The starting design is an antibody Fv that sits across a largely helical face of its target, a bacterial DUF3168 domain-containing protein.

Target: MEEWENTLKEIFNEIDDYLEDMYGGLYPLHPSRSSRGATANKSYDGLFDVGASFSAGYGSQYGRGWIFDIHIATLTQVSSDIRDKIYDDAVRILQALLSEHYPDRNIRVEKDGSVFKIFGDLKILYKKPD

Starting design: VH: QVQLQQSGPGLVKPSGTLSLTCAVSGAPIKRYSPWSWVRQSPGRGLEWIGGILTIGLSDYSPSLKSRVTMSVDQPKNQFSLHLTSVTAADTAVYYCARRYRGLDYWGQGTLVTVSS VL: DIQLTQSPSSLSVSVGDRVTITCRASQAIYKNLAWYQQKPGKAPKLLLYAHKKLASGVPSRFSGSGSGTDFTLTISSLQPEDFATYYCQHSDLSYFFGGGTKVEIK

Computed backbone of the complex, before any changes:
């Protein structure tokens, strides 16, 4: 259980490093955001906050899973073209790393409406939130 | 202090496979491996061939995608380029490079000639 | 496909001159543009990324500006070591470099 949370954090940290290296210079940080590397948690500094939240799956064609989300910490308008490219890069890396960490599981990342969802053989990976 | 050292044959026959290796010193190749290949020829100038996003996942130039693969040998701290079905148009100087907000470290270059 | 057109293709200049090189994109890009310097027989060297940010160890006489489709590299006072060919690149996993601008001694 602790390994699942640690593995997800490692994956998101790698995606965050990629996005900061690739795109981190494009937009000014939100005034309340610390510079990249100023905190112990990559989701709290720099331009990108990469994470996922549990979804019970009500109304979803994919059921229970995790909504993958990238918050871009800027007041600047980010065009849909660059936002789509950022997500395309991140989702491809996410799928590859999930497949490497869990090669015996059918874990998928697919677009579900306007969001991306991590789903499939996740029994051991997600316990119900307390 | 990162240094990139290239190796591989400088002559390849038409329809053969071009294979080059880049050895990295001064830093380990991590799972997130921002390594790229670029080539340069008099008629085509500088051309990005492809880049690694992470071990096992790479992006390739659309014009070369069907003929190119890249790989990482993490224990040897090396990454490699393979380009199949080569023609004279593939004659160029080939460079490996690290990507960090641009290509900030480059290998020394390898002239590869495609000739019978 | 985004094409990058550099101008001029070459220029003859003297030490101390102010040099400006232009890179024009075929469609708007999001300031993710890099500049490289290359001397004969050597690999390219990164000068600028994100169109105006200096790479490590690059002298402050190099600067970048621009937005949309038009970007410039400026050398405020040319030094003897600055005679080289300069390339722009769309650095967003870019497929395209500019054609280069050769800066030669007058």

Binder residues are marked HC (heavy chain) or LC (light chain), and unmarked residues are the target's. Numbering runs sequentially along each chain, not by an antibody scheme. HC CDR1 and CDR2 cover E14, Y18, R92 and I93, HC CDR3 lies against E20 to M22, and the LC reaches Y23, L26, D81 and I82. All structures and binding effects here are computed estimates, not measurements.

The first step replaces L with F at HC 57 and D with Y at HC 59. The leucine packs against R92 and I93, while the aspartate pairs with R92 close to the like-charged D89. Following these replacements, predicted binding is reduced. No reliable pose emerges, but losing the salt bridge and adding bulk may both hurt.

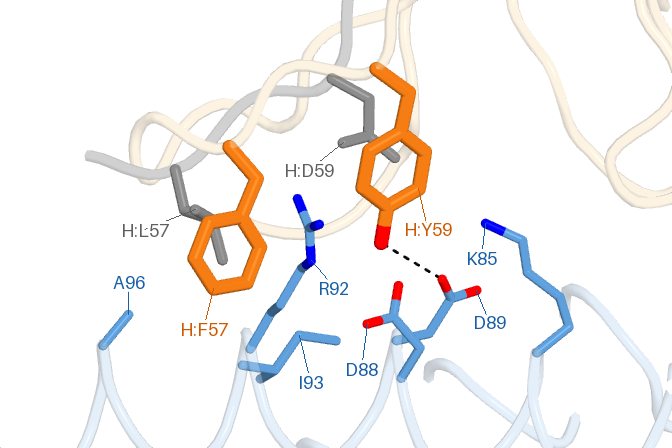
L to F at HC 57 and D to Y at HC 59 near D89, R92 and I93, with old side chains gray, new ones orange and target residues blue. Dashes in these pictures mark polar contacts in a single prediction; the text goes by what most predictions agree on, which may be fewer bonds.

Next come Y to W at HC 32, which lies against E14, D17 and Y18, and Y to W at LC 30, which rests on D81 and I82. This variant's predicted engagement fades sharply. Its placement is uncertain, and perhaps one site or both cannot fit the larger ring.

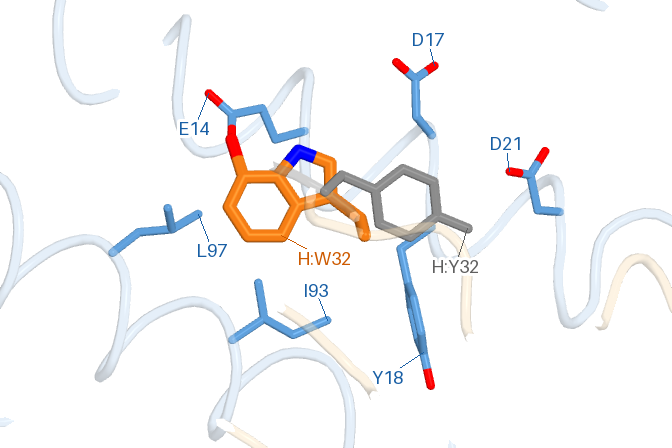
Y to W at HC 32 beside E14, D17 and Y18.

HC R31 touches E14 and L97 and forms a salt bridge with E100, while HC L53 packs on Y18 and I93. Swap in R to K at HC 31 and L to D at HC 53, and the design is predicted to end up a much weaker binder. The pose is unresolved. Lysine keeps its position's charge, so suspicion falls on placing an acid against a hydrophobic patch.

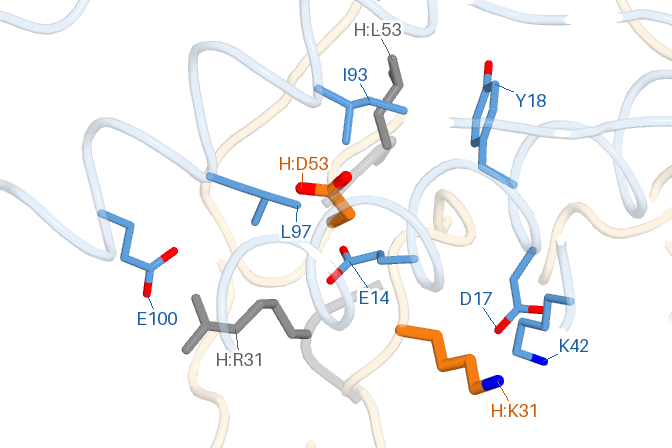
R to K at HC 31 and L to D at HC 53, overlaid on the earlier pose near Y18, I93 and E100.

The following step makes Y to K at HC 32, beside D17 and Y18, and R to G at HC 101. That arginine packs on D21 and hydrogen-bonds to the E20 backbone, though near the positive R36. If the binder takes these on, its predicted engagement is impaired. With no dependable pose, lost packing and a floppier CDR3 are only guesses at the cause.

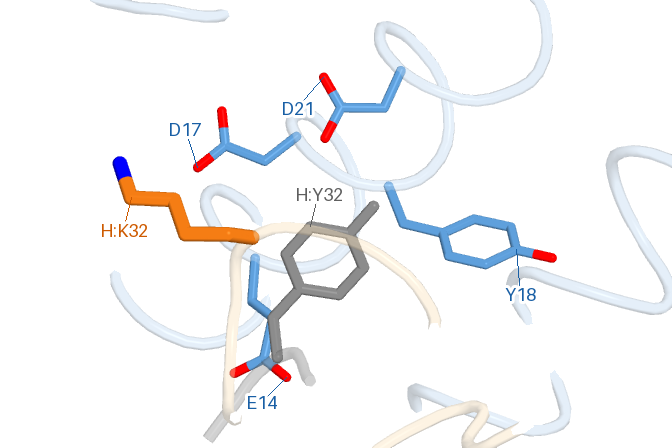
Y to K at HC 32, overlaid on the earlier pose beside D17, Y18 and D21.

Now R goes to S at HC 31 (paired with E100), L to F at HC 57 (on R92 and I93), R to I at HC 99 (on M22) and Y to R at LC 30 (on D81 and I82). With these installed, the design is expected to prove a far inferior binder. It cannot be placed with confidence, and no single replacement can be blamed.

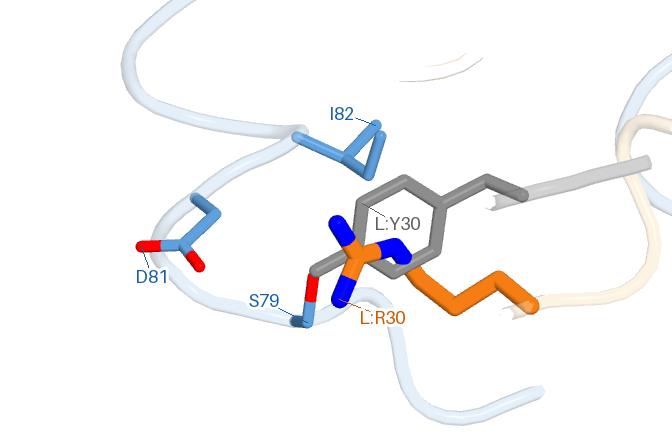
Y to R at LC 30 near S79, D81 and I82.

Another step tries Y to H at HC 32, against E14, D17 and Y18, with L to G at LC 93, which has no stable target contact. Following this pair, predicted binding is enhanced, and the variant becomes the running best. The histidine keeps D17 and Y18, and the glycine grazes K85. HC S33 gains a hydrogen bond to D21, HC I55 reaches I93, and HC D59 no longer crowds D89. Smaller side chains may let the loops settle, though the credit cannot be divided.

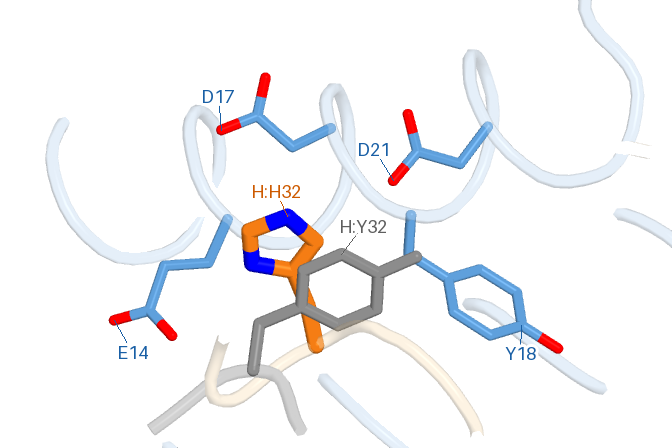
Y to H at HC 32 beside E14, D17, Y18 and D21.

On this background, R goes to Y at HC 31 (now paired with E14 and E100), R to P at HC 99 (on M22), Y to R at HC 100 (on D21) and Y to F at LC 30 (on S79, D81 and I82). The variant's predicted engagement falls steeply. HC R100 gains a salt bridge with D21, but HC Y31 forms none, the proline only skims M22, and LC F30 loses D81. The new charge pair apparently cannot repay those losses.

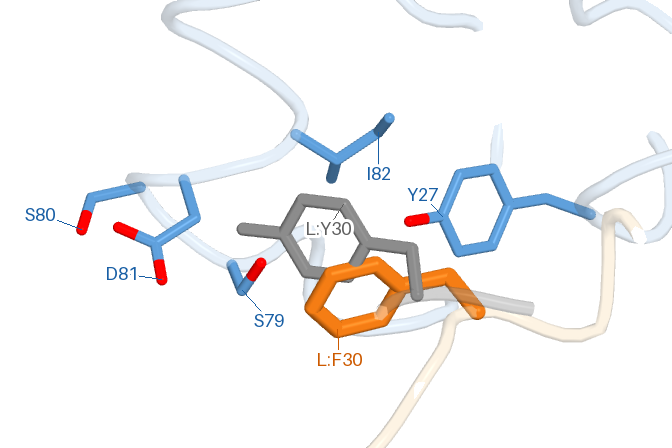
Y to F at LC 30 near S79, D81 and I82.

Swap in L to E at HC 53, on Y18 and I93, and Y to N at LC 30, on S79, D81 and I82, and the model gives a much weaker binder. No clear pose results. Both replacements put polar groups where nonpolar surface packed, a plausible cause.

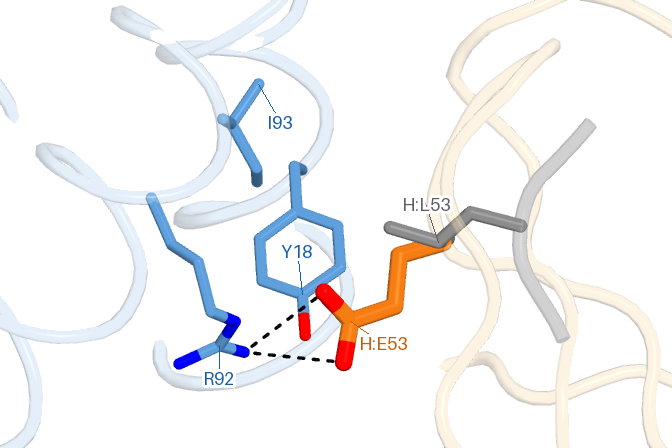
L to E at HC 53 near Y18, R92 and I93.

The next step combines L to D at HC 53 (on Y18 and I93), Y to F at LC 30 (on S79, D81 and I82), N to I at LC 32 (brushing Y23 and L26) and D to F at LC 92 (on K85). If the binder takes on this set, its engagement is expected to suffer. It also docks differently: HC D53 pairs with R108, LC I32 meets A96, and both phenylalanines land on Y18 and I93. That patch seems to favor nonpolar partners in either pose.

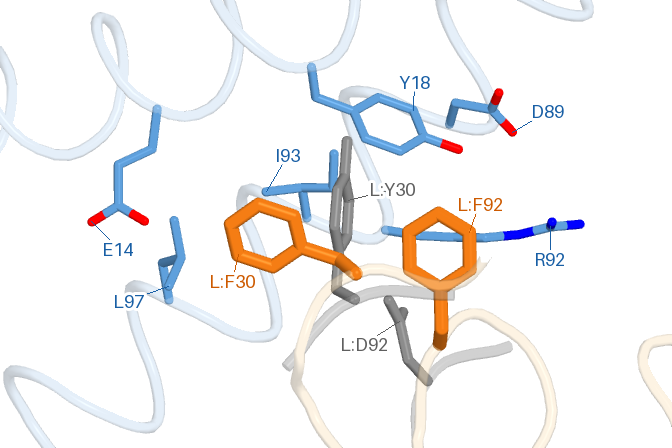
Y to F at LC 30 and D to F at LC 92 near Y18, I93 and L97, with the old binder overlaid on the new pose.

Then H goes to N at HC 32, on D17 and Y18, and R to N at HC 101, which bonds to the E20 and D21 backbone and packs on G24 and G25 near R36. With these installed, the design is predicted to be a roughly equivalent binder, and the running best stays. HC N32 bonds to the E14 backbone, while HC N101 keeps the D21 bond and adds one to the G25 backbone. HC K30 pairs with D17, but HC S33 loses D21 and HC I55 loses I93. Gains and losses seem to cancel.

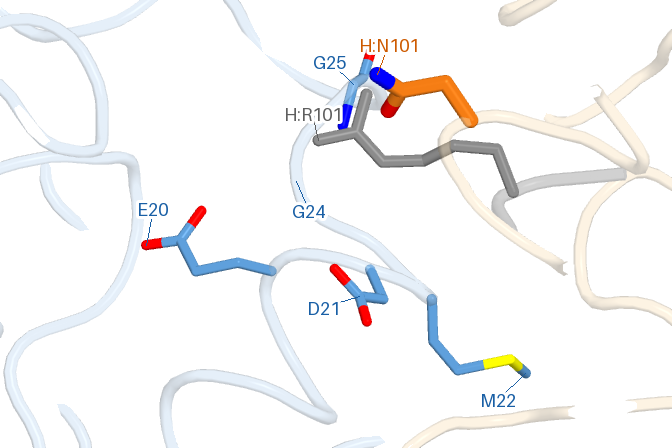
R to N at HC 101 beside E20, D21, G24 and G25.

Next, S goes to K at HC 33 (bonded to D21), Y to M at LC 30 (on S79, D81 and I82), A to Q at LC 50 (on L26) and K to V at LC 53 (bonded to the G25 backbone). Following these replacements, predicted binding drops. HC K33 pairs with D21 but approaches R36, LC M30 retains only I82, and LC V53 loses contact. These costs probably outweigh the packing of LC Q50 on G25 and L26.

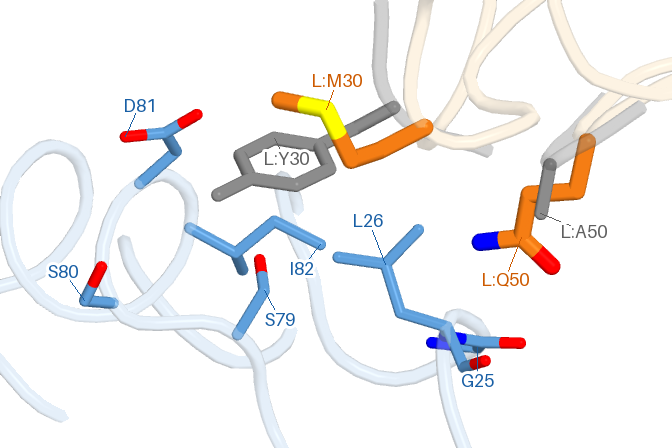
Y to M at LC 30 and A to Q at LC 50 near G25, L26 and I82.

A further step makes H to Y at HC 32 (on D17 and Y18), T to A at HC 54 (now without steady contact), Y to V at HC 100 (on D21) and K to M at LC 31 (grazing L26). This variant's predicted engagement fades. HC Y32 regains E14, HC V100 still meets D21, and LC M31 packs on L26, so the contacts do not explain the decline.

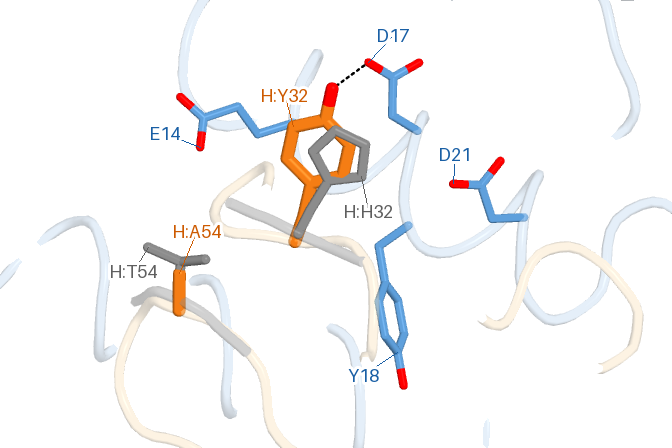
H to Y at HC 32 and T to A at HC 54, shown with E14, D17, Y18 and D21.

Swap in I to T at HC 55, which packs on I93, and G to P at LC 93, which grazes K85, and the design is computed to bind far more weakly. The proline packs on K85, but the threonine loses its hold, as do HC S33 on D21, HC L57 on A96 and LC Y30 on D81. Less hydrophobic cover or a stiffer LC loop may unsettle the interface.

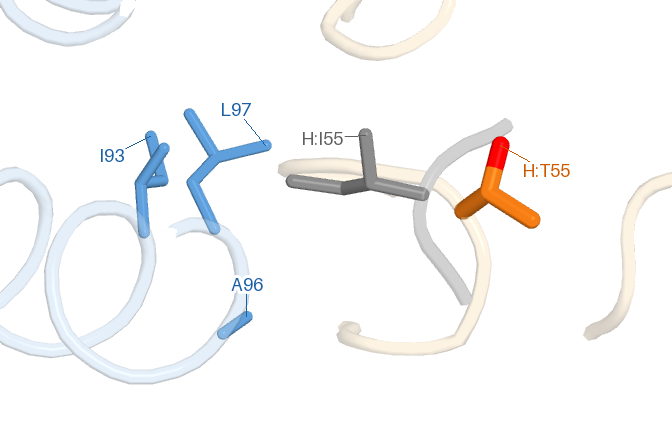
I to T at HC 55 near I93, A96 and L97.

Now come S to T at HC 58 (brushing R92), K to R at LC 31 (brushing L26), N to G at LC 32 (brushing Y23 and L26) and K to N at LC 53 (bonded to the G25 backbone). If the binder takes these on, its predicted engagement is enhanced, and they carry forward. LC R31 pairs with D89 and both packs on and hydrogen-bonds to Y23, possibly using room left by the glycine. The HC T58 backbone bonds to R92, LC N53 preserves the G25 bond, and LC Y30 gains one to D81. This added polar network likely helps, though no replacement is tested alone.

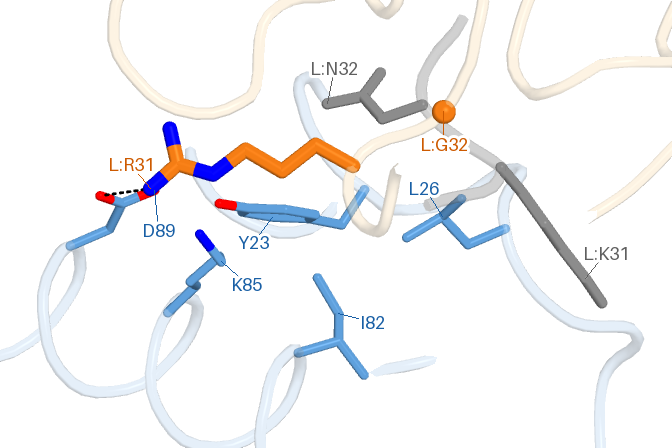
K to R at LC 31 and N to G at LC 32 near Y23, L26 and D89, with the old binder overlaid on the new pose.

The next step makes P to V at HC 34, on Y18 and M22, and R to V at HC 99, on M22. With these installed, the design is predicted to be a superior binder and becomes the running best. The contact partners are unchanged, so they give no clear explanation, although compact, nonpolar valines may fit better around the methionine.

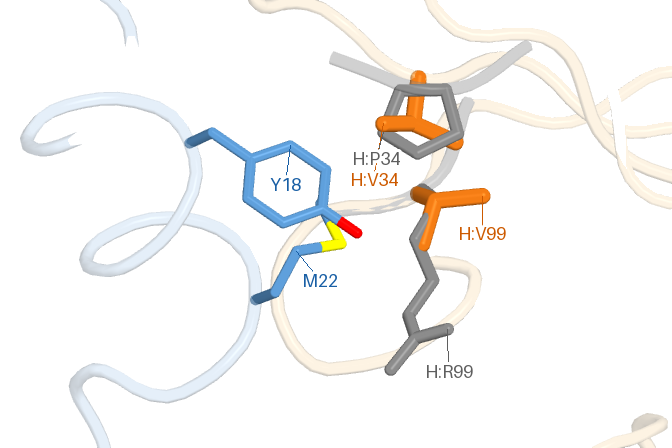
P to V at HC 34 and R to V at HC 99 beside Y18 and M22.

This design is the overall best, with a confidently modelled interface and far better predicted binding than the start. It carries HC H32, V34, T58 and V99 with LC R31, G32, N53 and G93.

Final design: VH: QVQLQQSGPGLVKPSGTLSLTCAVSGAPIKRHSVWSWVRQSPGRGLEWIGGILTIGLTDYSPSLKSRVTMSVDQPKNQFSLHLTSVTAADTAVYYCARVYRGLDYWGQGTLVTVSS VL: DIQLTQSPSSLSVSVGDRVTITCRASQAIYRGLAWYQQKPGKAPKLLLYAHKNLASGVPSRFSGSGSGTDFTLTISSLQPEDFATYYCQHSDGSYFFGGGTKVEIK

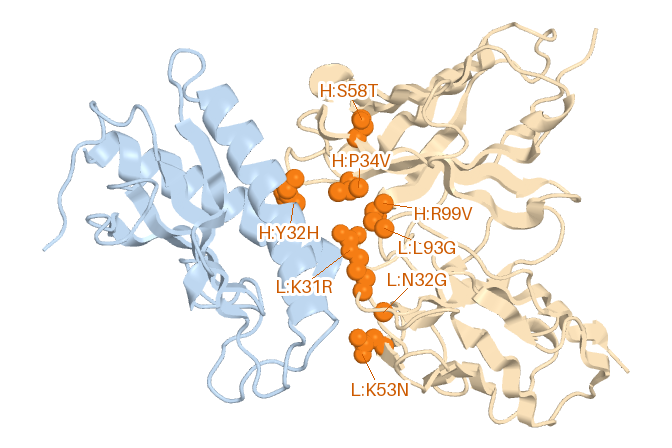
The final complex, with the target pale blue, the binder pale orange and side chains that differ from the start as orange spheres.

For this target, the predictions favor aliphatic side chains over the hydrophobic center: HC V34 and V99 on M22, and HC L53, I55 and L57 across Y18, I93, A96 and L97. Around it they favor matched charges, with HC R31 at E100, HC D59 at R92 and LC R31 at D89. Modestly sized polar residues suit HC 32 near D17 and D21, tyrosine suits LC 30 at D81 and I82, and HC 101 and LC 53 offer hydrogen bonds to the backbone between E20 and G25.

Because replacements always come in groups, the warnings are inferences. The predictions disfavor acids at HC 53, threonine at HC 55, bulkier residues at HC 32 or HC 57, replacing LC Y30, and chasing a salt bridge to D21 at the expense of existing contacts.